A phenylalanine on a strand of the target, a DUF1499 domain-containing protein, offers a binder an aromatic ring to pack against. The site also includes a greasy helix and several loops with backbone groups available for hydrogen bonding. Facing it is a 66-residue minibinder with two helices.

Target sequence: MTVLAWIMSMIFPLCGTLGANGITPPGLVDFTHLPMQGHSEYLAAPAGFTPTPGIASPIYHLPPAALFATLQAIAPTLPHTFVLDTVPQSLQAAYVIRSPQANFPDILELEVVAEPNNQSSVIIYSHSIYGESDYGKNHEHITIFLNALNAKVAP

Starting binder: MPNSISDRIFDIMMSIFEKLLDIVENGGASPEELILLIIVALIMRPFMELKWEEYQEYVRRYRRRR

Every structure and binding outcome here comes from computation, not experiment. Each variant is built on the current lead, meaning the best design so far, and compared with it. Mutations are always in the binder, and the partners they touch belong to the target.

## Variant 1

If Leu21His + Val24Met + Ala41Tyr were made, would binding suffer? In the starting design, Leu21 touches the target's Leu4, Gln101 and Ala102, Val24 meets Leu4, and Ala41 sits against Ile11 and Phe12.

Prediction: Yes, binding would suffer, and the starting design stays. No reliable binding pose emerges. Tyrosine may be too large for alanine's slot, or histidine too polar for leucine's.

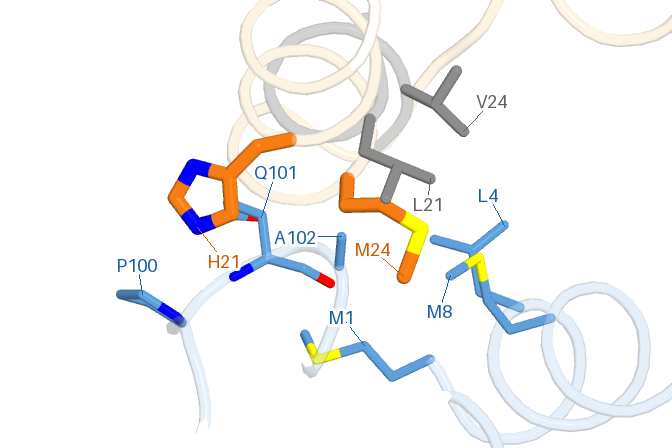
Leu21His + Val24Met overlaid on the earlier pose near target Leu4, Gln101 and Ala102, with old side chains gray, new ones orange and target residues blue. The close-ups each come from a single predicted structure, whose polar contacts are dashed; the discussion ignores those that don't recur across predictions.

## Variant 2

Good or bad for binding: Val24Tyr + Glu49Val + Lys51Leu? Val24 touches target Leu4 and Glu49 touches Pro13, while Lys51 lies against Tyr130 and forms a salt bridge with Glu132.

Prediction: Bad. The binder cannot be placed with confidence. Leucine cannot keep the salt bridge, and tyrosine may crowd target Leu4.

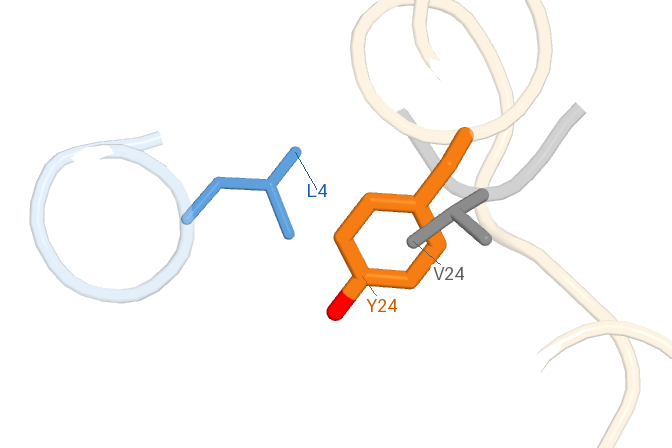
Val24Tyr overlaid on the earlier pose, beside target Leu4.

## Variant 3

In terms of binding, is Glu25Ala + Tyr55Leu + Arg63Asn an improvement or a regression? Glu25 touches target Leu4 and Arg63 touches Pro26. Tyr55, on the second helix, nestles among Ile23, Thr24, Ile107, His127 and Ile129 and hydrogen-bonds to Thr24's backbone.

Prediction: A regression, with no dependable pose. Losing Tyr55 is a plausible cause, since leucine has neither its broad ring nor its hydroxyl.

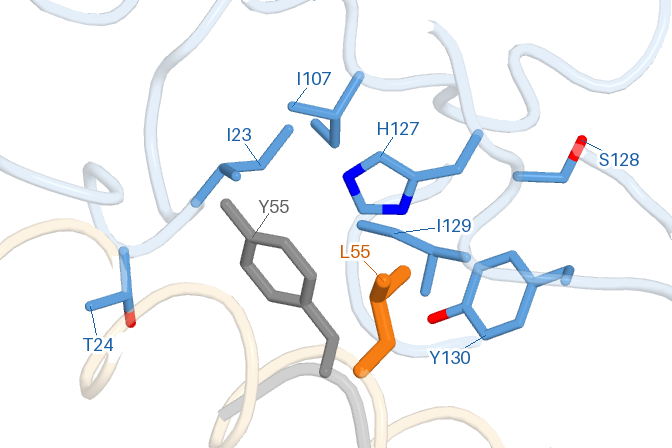
Tyr55Leu overlaid on the earlier pose, among target Thr24, His127 and Ile129.

## Variant 4

Would binding suffer with Asp7Gln + Arg8Lys + Lys19Glu? On the first helix, Asp7 sits against the similarly charged target Glu132. The other two have no steady partner.

Prediction: No, it would hold steady, and the current lead stays. Gln7 still touches Glu132, but binder Asp11 loses its hold on that residue, perhaps offsetting any relief from repulsion.

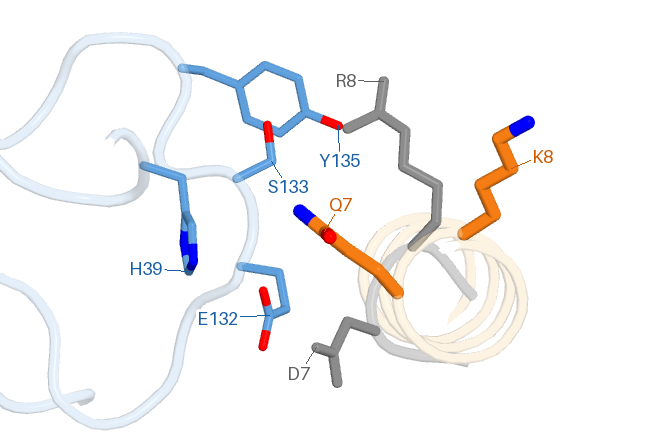
Asp7Gln + Arg8Lys near target Glu132 and Ser133.

## Variant 5

Good or bad for binding: Ile12Pro + Glu25Arg + Trp52Tyr? Ile12 has no steady contact, Glu25 touches target Leu4, and Trp52 covers Pro13, Leu14 and Ile23.

Prediction: Neither good nor bad, so nothing carries forward. Arg25 adds a hydrogen bond to the backbone of target Gln101, while Tyr52 keeps only Leu14. Gains and losses may cancel. Proline usually strains a helix, but no net penalty shows here.

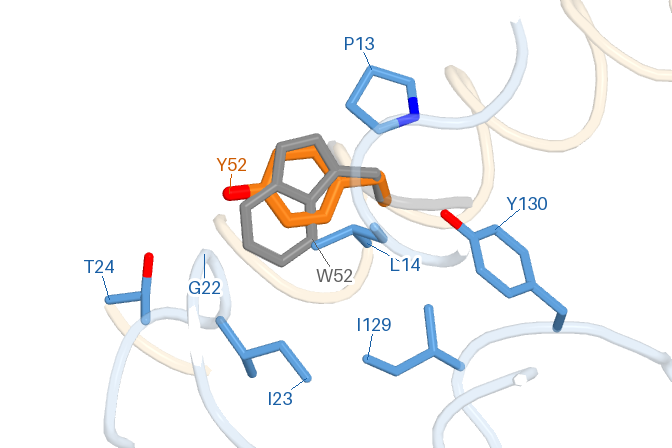
Trp52Tyr beside target Pro13, Leu14 and Ile23.

## Variant 6

Is Arg8Lys + Glu25Gln + Tyr55Asp an improvement or a regression for binding? Arg8 lacks a steady partner, Glu25 meets target Leu4, and Tyr55 lies among Ile23, Ile107, His127 and Ile129.

Prediction: A regression, and the pose is uncertain. Burying a short, charged aspartate among isoleucines is probably costly, echoing the earlier loss of this tyrosine.

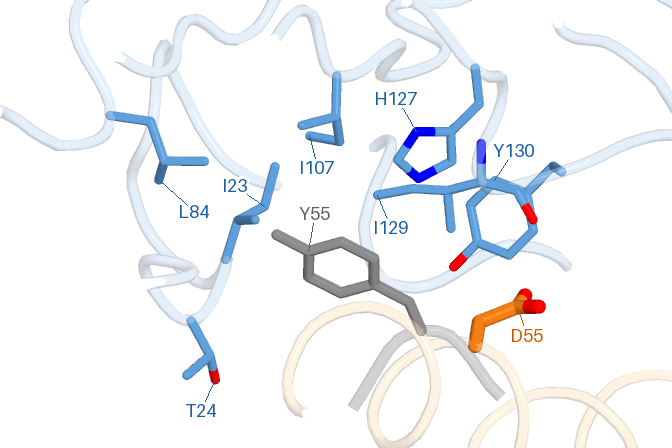
Tyr55Asp among target Ile23, Ile107, His127 and Ile129.

## Variant 7

If Arg45Gln + Trp52Tyr + Tyr58Gln were made, would binding suffer? Along the second helix, Arg45 hydrogen-bonds to the backbone of target Ile11, and Trp52 covers Pro13, Leu14 and Ile23. Tyr58 touches Pro35 and His127 and hydrogen-bonds to Glu109.

Prediction: No, binding would actually improve, and this becomes the current lead. Gln45 keeps the backbone bond and touches Phe12, Tyr52 retains Pro13 and Leu14, and Gln58 bonds to Pro35's backbone. Smaller side chains may let the helix settle better, though none can be credited alone.

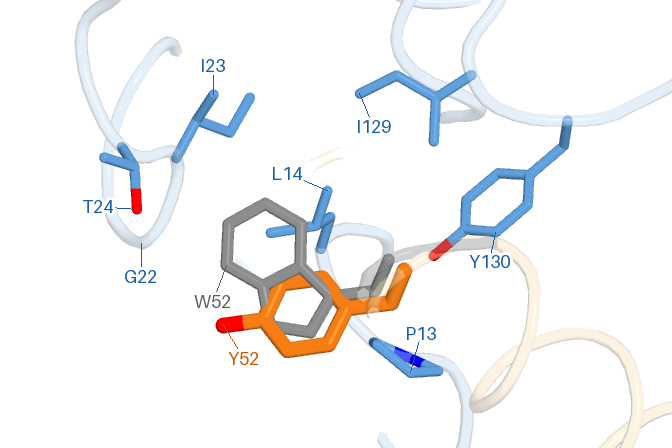
Trp52Tyr with target Pro13, Leu14 and Ile23.

## Variant 8

Good or bad for binding: Ile23Lys + Glu25Arg + Lys51Leu? The binder's Ile23 has no steady contact, Glu25 now bonds to the backbone of target Thr2, and Lys51 pairs with Glu132 while resting on Tyr130.

Prediction: Very bad, with no trustworthy pose. Suspicion falls on Lys51Leu, shared with variant 2, although a charge at binder position 23 could also disturb the fold.

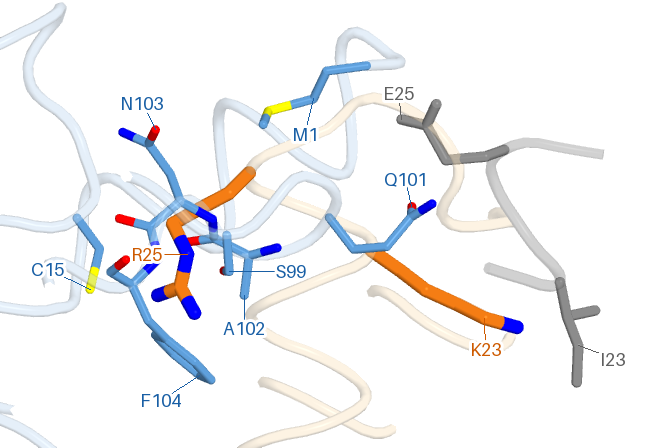
Ile23Lys + Glu25Arg overlaid on the earlier pose, with target Met1, Gln101 and Phe104.

## Variant 9

For binding, is Met14Ala + Met48Phe an improvement or a regression? Both methionines press against target Phe104 and Tyr130. Met14 also reaches Gly131, and Met48 reaches Phe12.

Prediction: A large regression. No convincing pose is found. Flexible methionines can mold around aromatic rings, whereas alanine probably leaves a hole and a rigid phenylalanine may not fit.

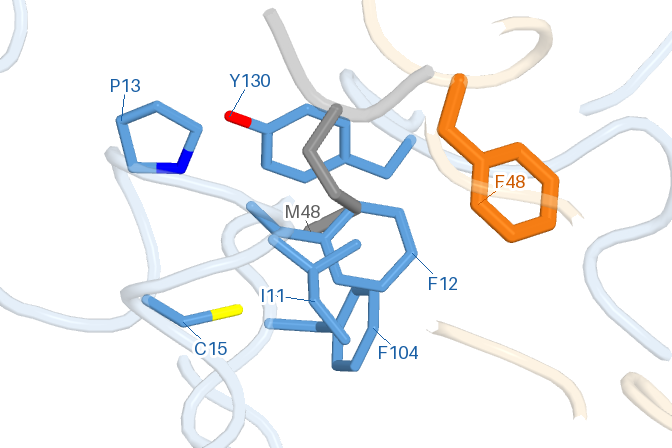
Met48Phe among target Phe12, Phe104 and Tyr130.

## Variant 10

Would binding suffer with Pro2Arg + Asp7Leu + Glu25Arg? Pro2, in the binder's opening loop, touches target His39, Asp7 abuts Glu132, and Glu25 bonds to Thr2's backbone.

Prediction: No, it would hold steady, leaving the current lead in place. Arg2 forms a salt bridge with Glu132, Leu7 rests against that same residue, and Arg25 hydrogen-bonds to Gln101. These attractive-looking contacts do not explain the flat result.

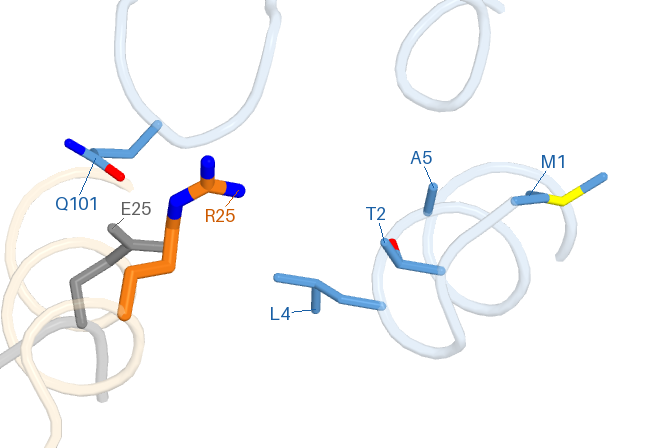
Glu25Arg near target Thr2, Leu4 and Gln101.

## Variant 11

Good or bad for binding: Phe17Met + Val24Ala + Glu25Arg? On the first helix, Phe17 touches target Met8, Phe12 and Ala102, Val24 touches Leu4, and Glu25 holds Thr2.

Prediction: Good, and all three join the current lead. Met17 reaches Phe104, Ala24 keeps Leu4, and Arg25 bonds to both the backbone and side chain of Gln101. Binder Met44 also gains Phe104. Earlier variants with Arg25 show no net gain, so the slimmer residues at 17 and 24 may help the helix seat itself.

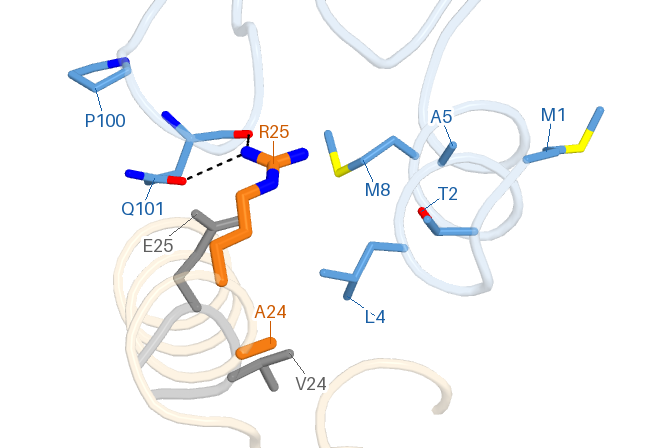
Val24Ala + Glu25Arg beside target Leu4 and Gln101.

## Variant 12

Does Asp7Lys + Arg64Ser improve binding or set it back? Asp7 remains next to the negative target Glu132, and Arg64 now has no steady partner.

Prediction: It sets binding back. Lys7 touches Glu132 without forming a salt bridge, and Ser64 stays unengaged. Binder Asp11 loses contacts with Gly131 and Glu132, which may contribute, although variant 4 tolerates part of that loss.

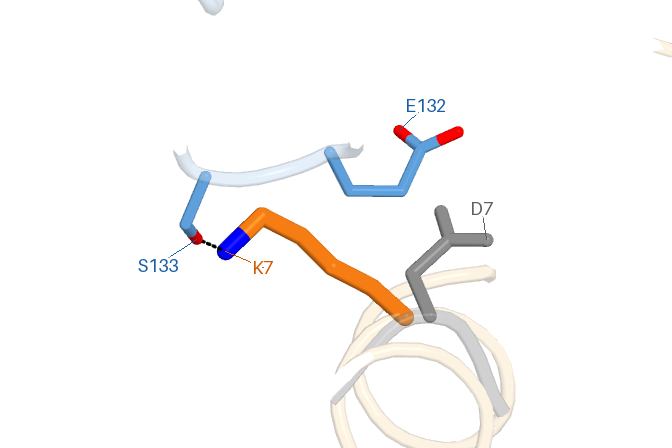
Asp7Lys beside target Glu132 and Ser133.

## Variant 13

If Ala24Arg + Arg63Tyr were made, would binding suffer? Ala24 touches target Leu4, while Arg63 makes no lasting contact in the current lead.

Prediction: Yes, binding would suffer. Tyr63 gains Pro26, Val29, Pro35 and a hydrogen bond to Glu109, and Arg24 still touches Leu4. However, binder Arg25 loses its bond to Gln101's backbone, so bulk at position 24 may unsettle its neighbor.

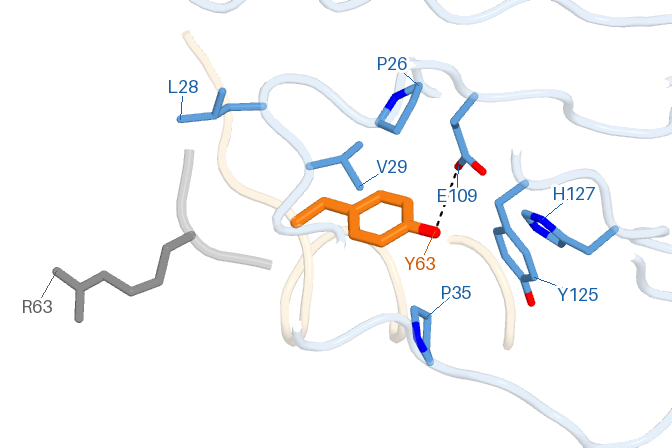
Arg63Tyr near target Pro26, Pro35 and Glu109, with the old binder overlaid on the new pose.

## Variant 14

Good or bad for binding: Val59Tyr + Tyr62Ala? Toward the end of the second helix, Val59 touches target Thr24 and Pro26, and Tyr62 touches Val29 and Pro35.

Prediction: Good, making this the current lead. Tyr59 lies against Pro35 and hydrogen-bonds to Glu109, while Ala62 keeps Pro35. Binder Tyr55 trades its bond to Thr24 for one to His127, and Arg63 reaches the backbones of Pro26 and Leu28. Removing one ring may make room for a better-placed one.

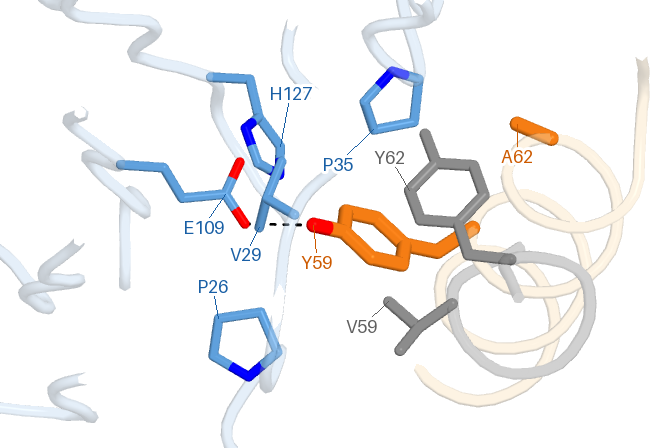
Val59Tyr + Tyr62Ala near target Pro35 and Glu109, with the old binder overlaid on the new pose.

## Variant 15

In terms of binding, is Asp11Tyr + Met17Trp + Asp22Ser an improvement or a regression? Asp11 hydrogen-bonds to the backbones of target Glu132 and Ser133, Met17 touches Phe12 and Phe104, and Asp22 bonds to Gln101.

Prediction: A large regression, without a reliable pose. Tryptophan may overfill the space by the phenylalanines, and tyrosine is unlikely to reproduce aspartate's short reach to the backbone.

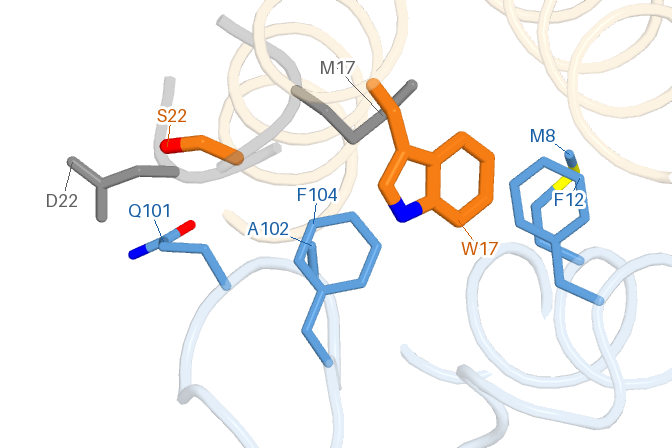
Met17Trp + Asp22Ser near target Phe12, Gln101 and Phe104.

## Variant 16

Would binding suffer with Leu21Val + Gln45Leu? Leu21 rests on target Met8, Gln101 and Ala102, and Gln45 rests on Ile11.

Prediction: Yes, it would. Leu45 keeps Ile11, but Val21 no longer reaches Ala102, and distant binder Arg63 loses its bond to Leu28. Valine is shorter and less suited to helices than leucine, which may account for some of the decline.

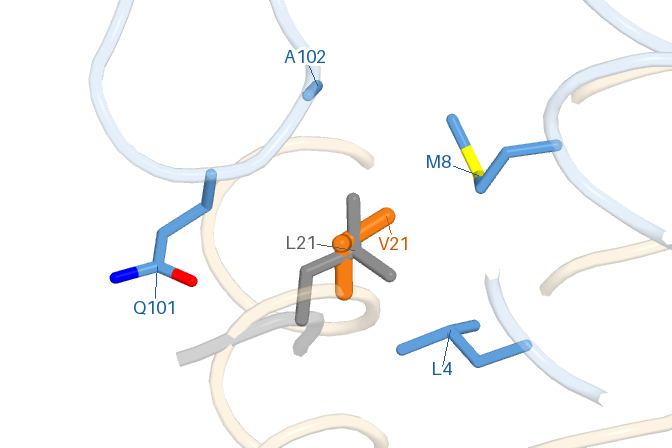
Leu21Val beside target Met8, Gln101 and Ala102.

## Variant 17

Good or bad for binding: Glu18Trp + Leu42Met + Met44Ile? Glu18 hydrogen-bonds to target Ser99 and the backbones of Gln101 and Ala102. Leu42 only grazes Ile11, while Met44 touches Phe12 and Phe104.

Prediction: Very bad, and the binder's placement is unresolved. Tryptophan cannot accept glutamate's hydrogen bonds, a likely cause, though branched isoleucine may also fit poorly against the rings.

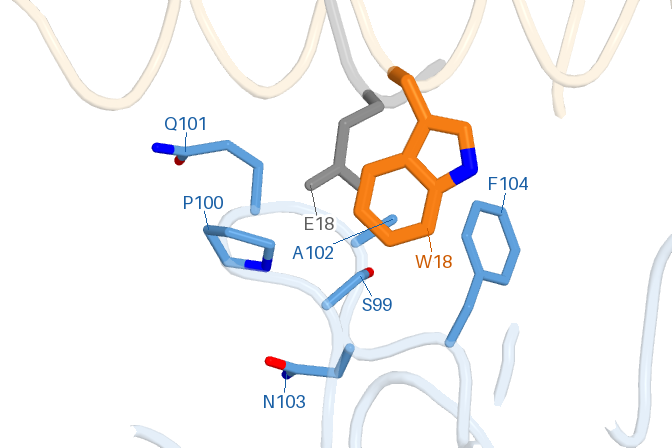
Glu18Trp overlaid on the earlier pose, near target Ser99, Gln101 and Ala102.

## Variant 18

Is Asp22Gly + Ile38Val an improvement or a regression for binding? Asp22 hydrogen-bonds to target Gln101, and Ile38 touches Ile7.

Prediction: Neither; it performs on par, and the current lead stays. Gly22 just brushes Gln101, and Val38 loses steady contact. Both original contacts seem dispensable, perhaps because other binder residues already hold Gln101 and the target's helix.

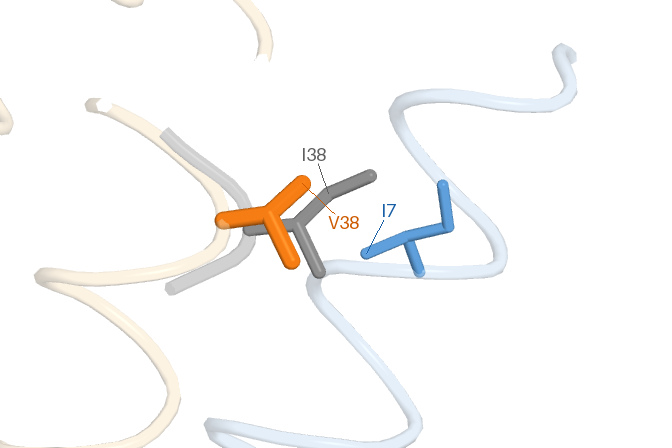
Ile38Val beside target Ile7.

## What this target wants

The best design overall is variant 14, which carries Phe17Met + Val24Ala + Glu25Arg + Arg45Gln + Trp52Tyr + Tyr58Gln + Val59Tyr + Tyr62Ala. Its predicted binding is far better than the starting design's, with moderate confidence in the modelled interface.

Final binder: MPNSISDRIFDIMMSIMEKLLDIARNGGASPEELILLIIVALIMQPFMELKYEEYQEQYRRARRRR

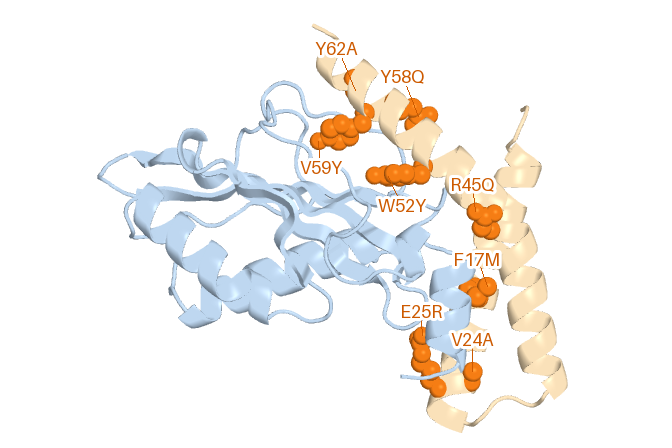
The whole final complex, with the target pale blue, the binder pale orange and side chains that differ from the start as orange spheres.

Because every variant combines mutations, preferences at single positions are inferences. At the center, the predictions favor flexible methionines at binder positions 14, 17, 44 and 48, gathered around target Phe104 and its companions Phe12 and Tyr130. Nearby they favor leucine at 21 and small residues at 24 and 41, facing the target's helix.

Around that core, they favor polar groups that reach the target's loop backbone: Asp11 to Glu132 and Ser133, Glu18 and Arg25 to Gln101, and Arg63 to Pro26 and Leu28. Binder tyrosines at 52, 55 and 59 combine packing with hydrogen bonds, to target Thr24, His127 and Glu109 respectively. Binder Lys51, against target Tyr130, also looks worth keeping.

The predictions argue against bulky rings at binder positions 17, 18, 41 and 48, large side chains at 24, and giving up Tyr55. Variants that remove the like charge at position 7 bring no computed gain, and extra contacts alone do not guarantee one.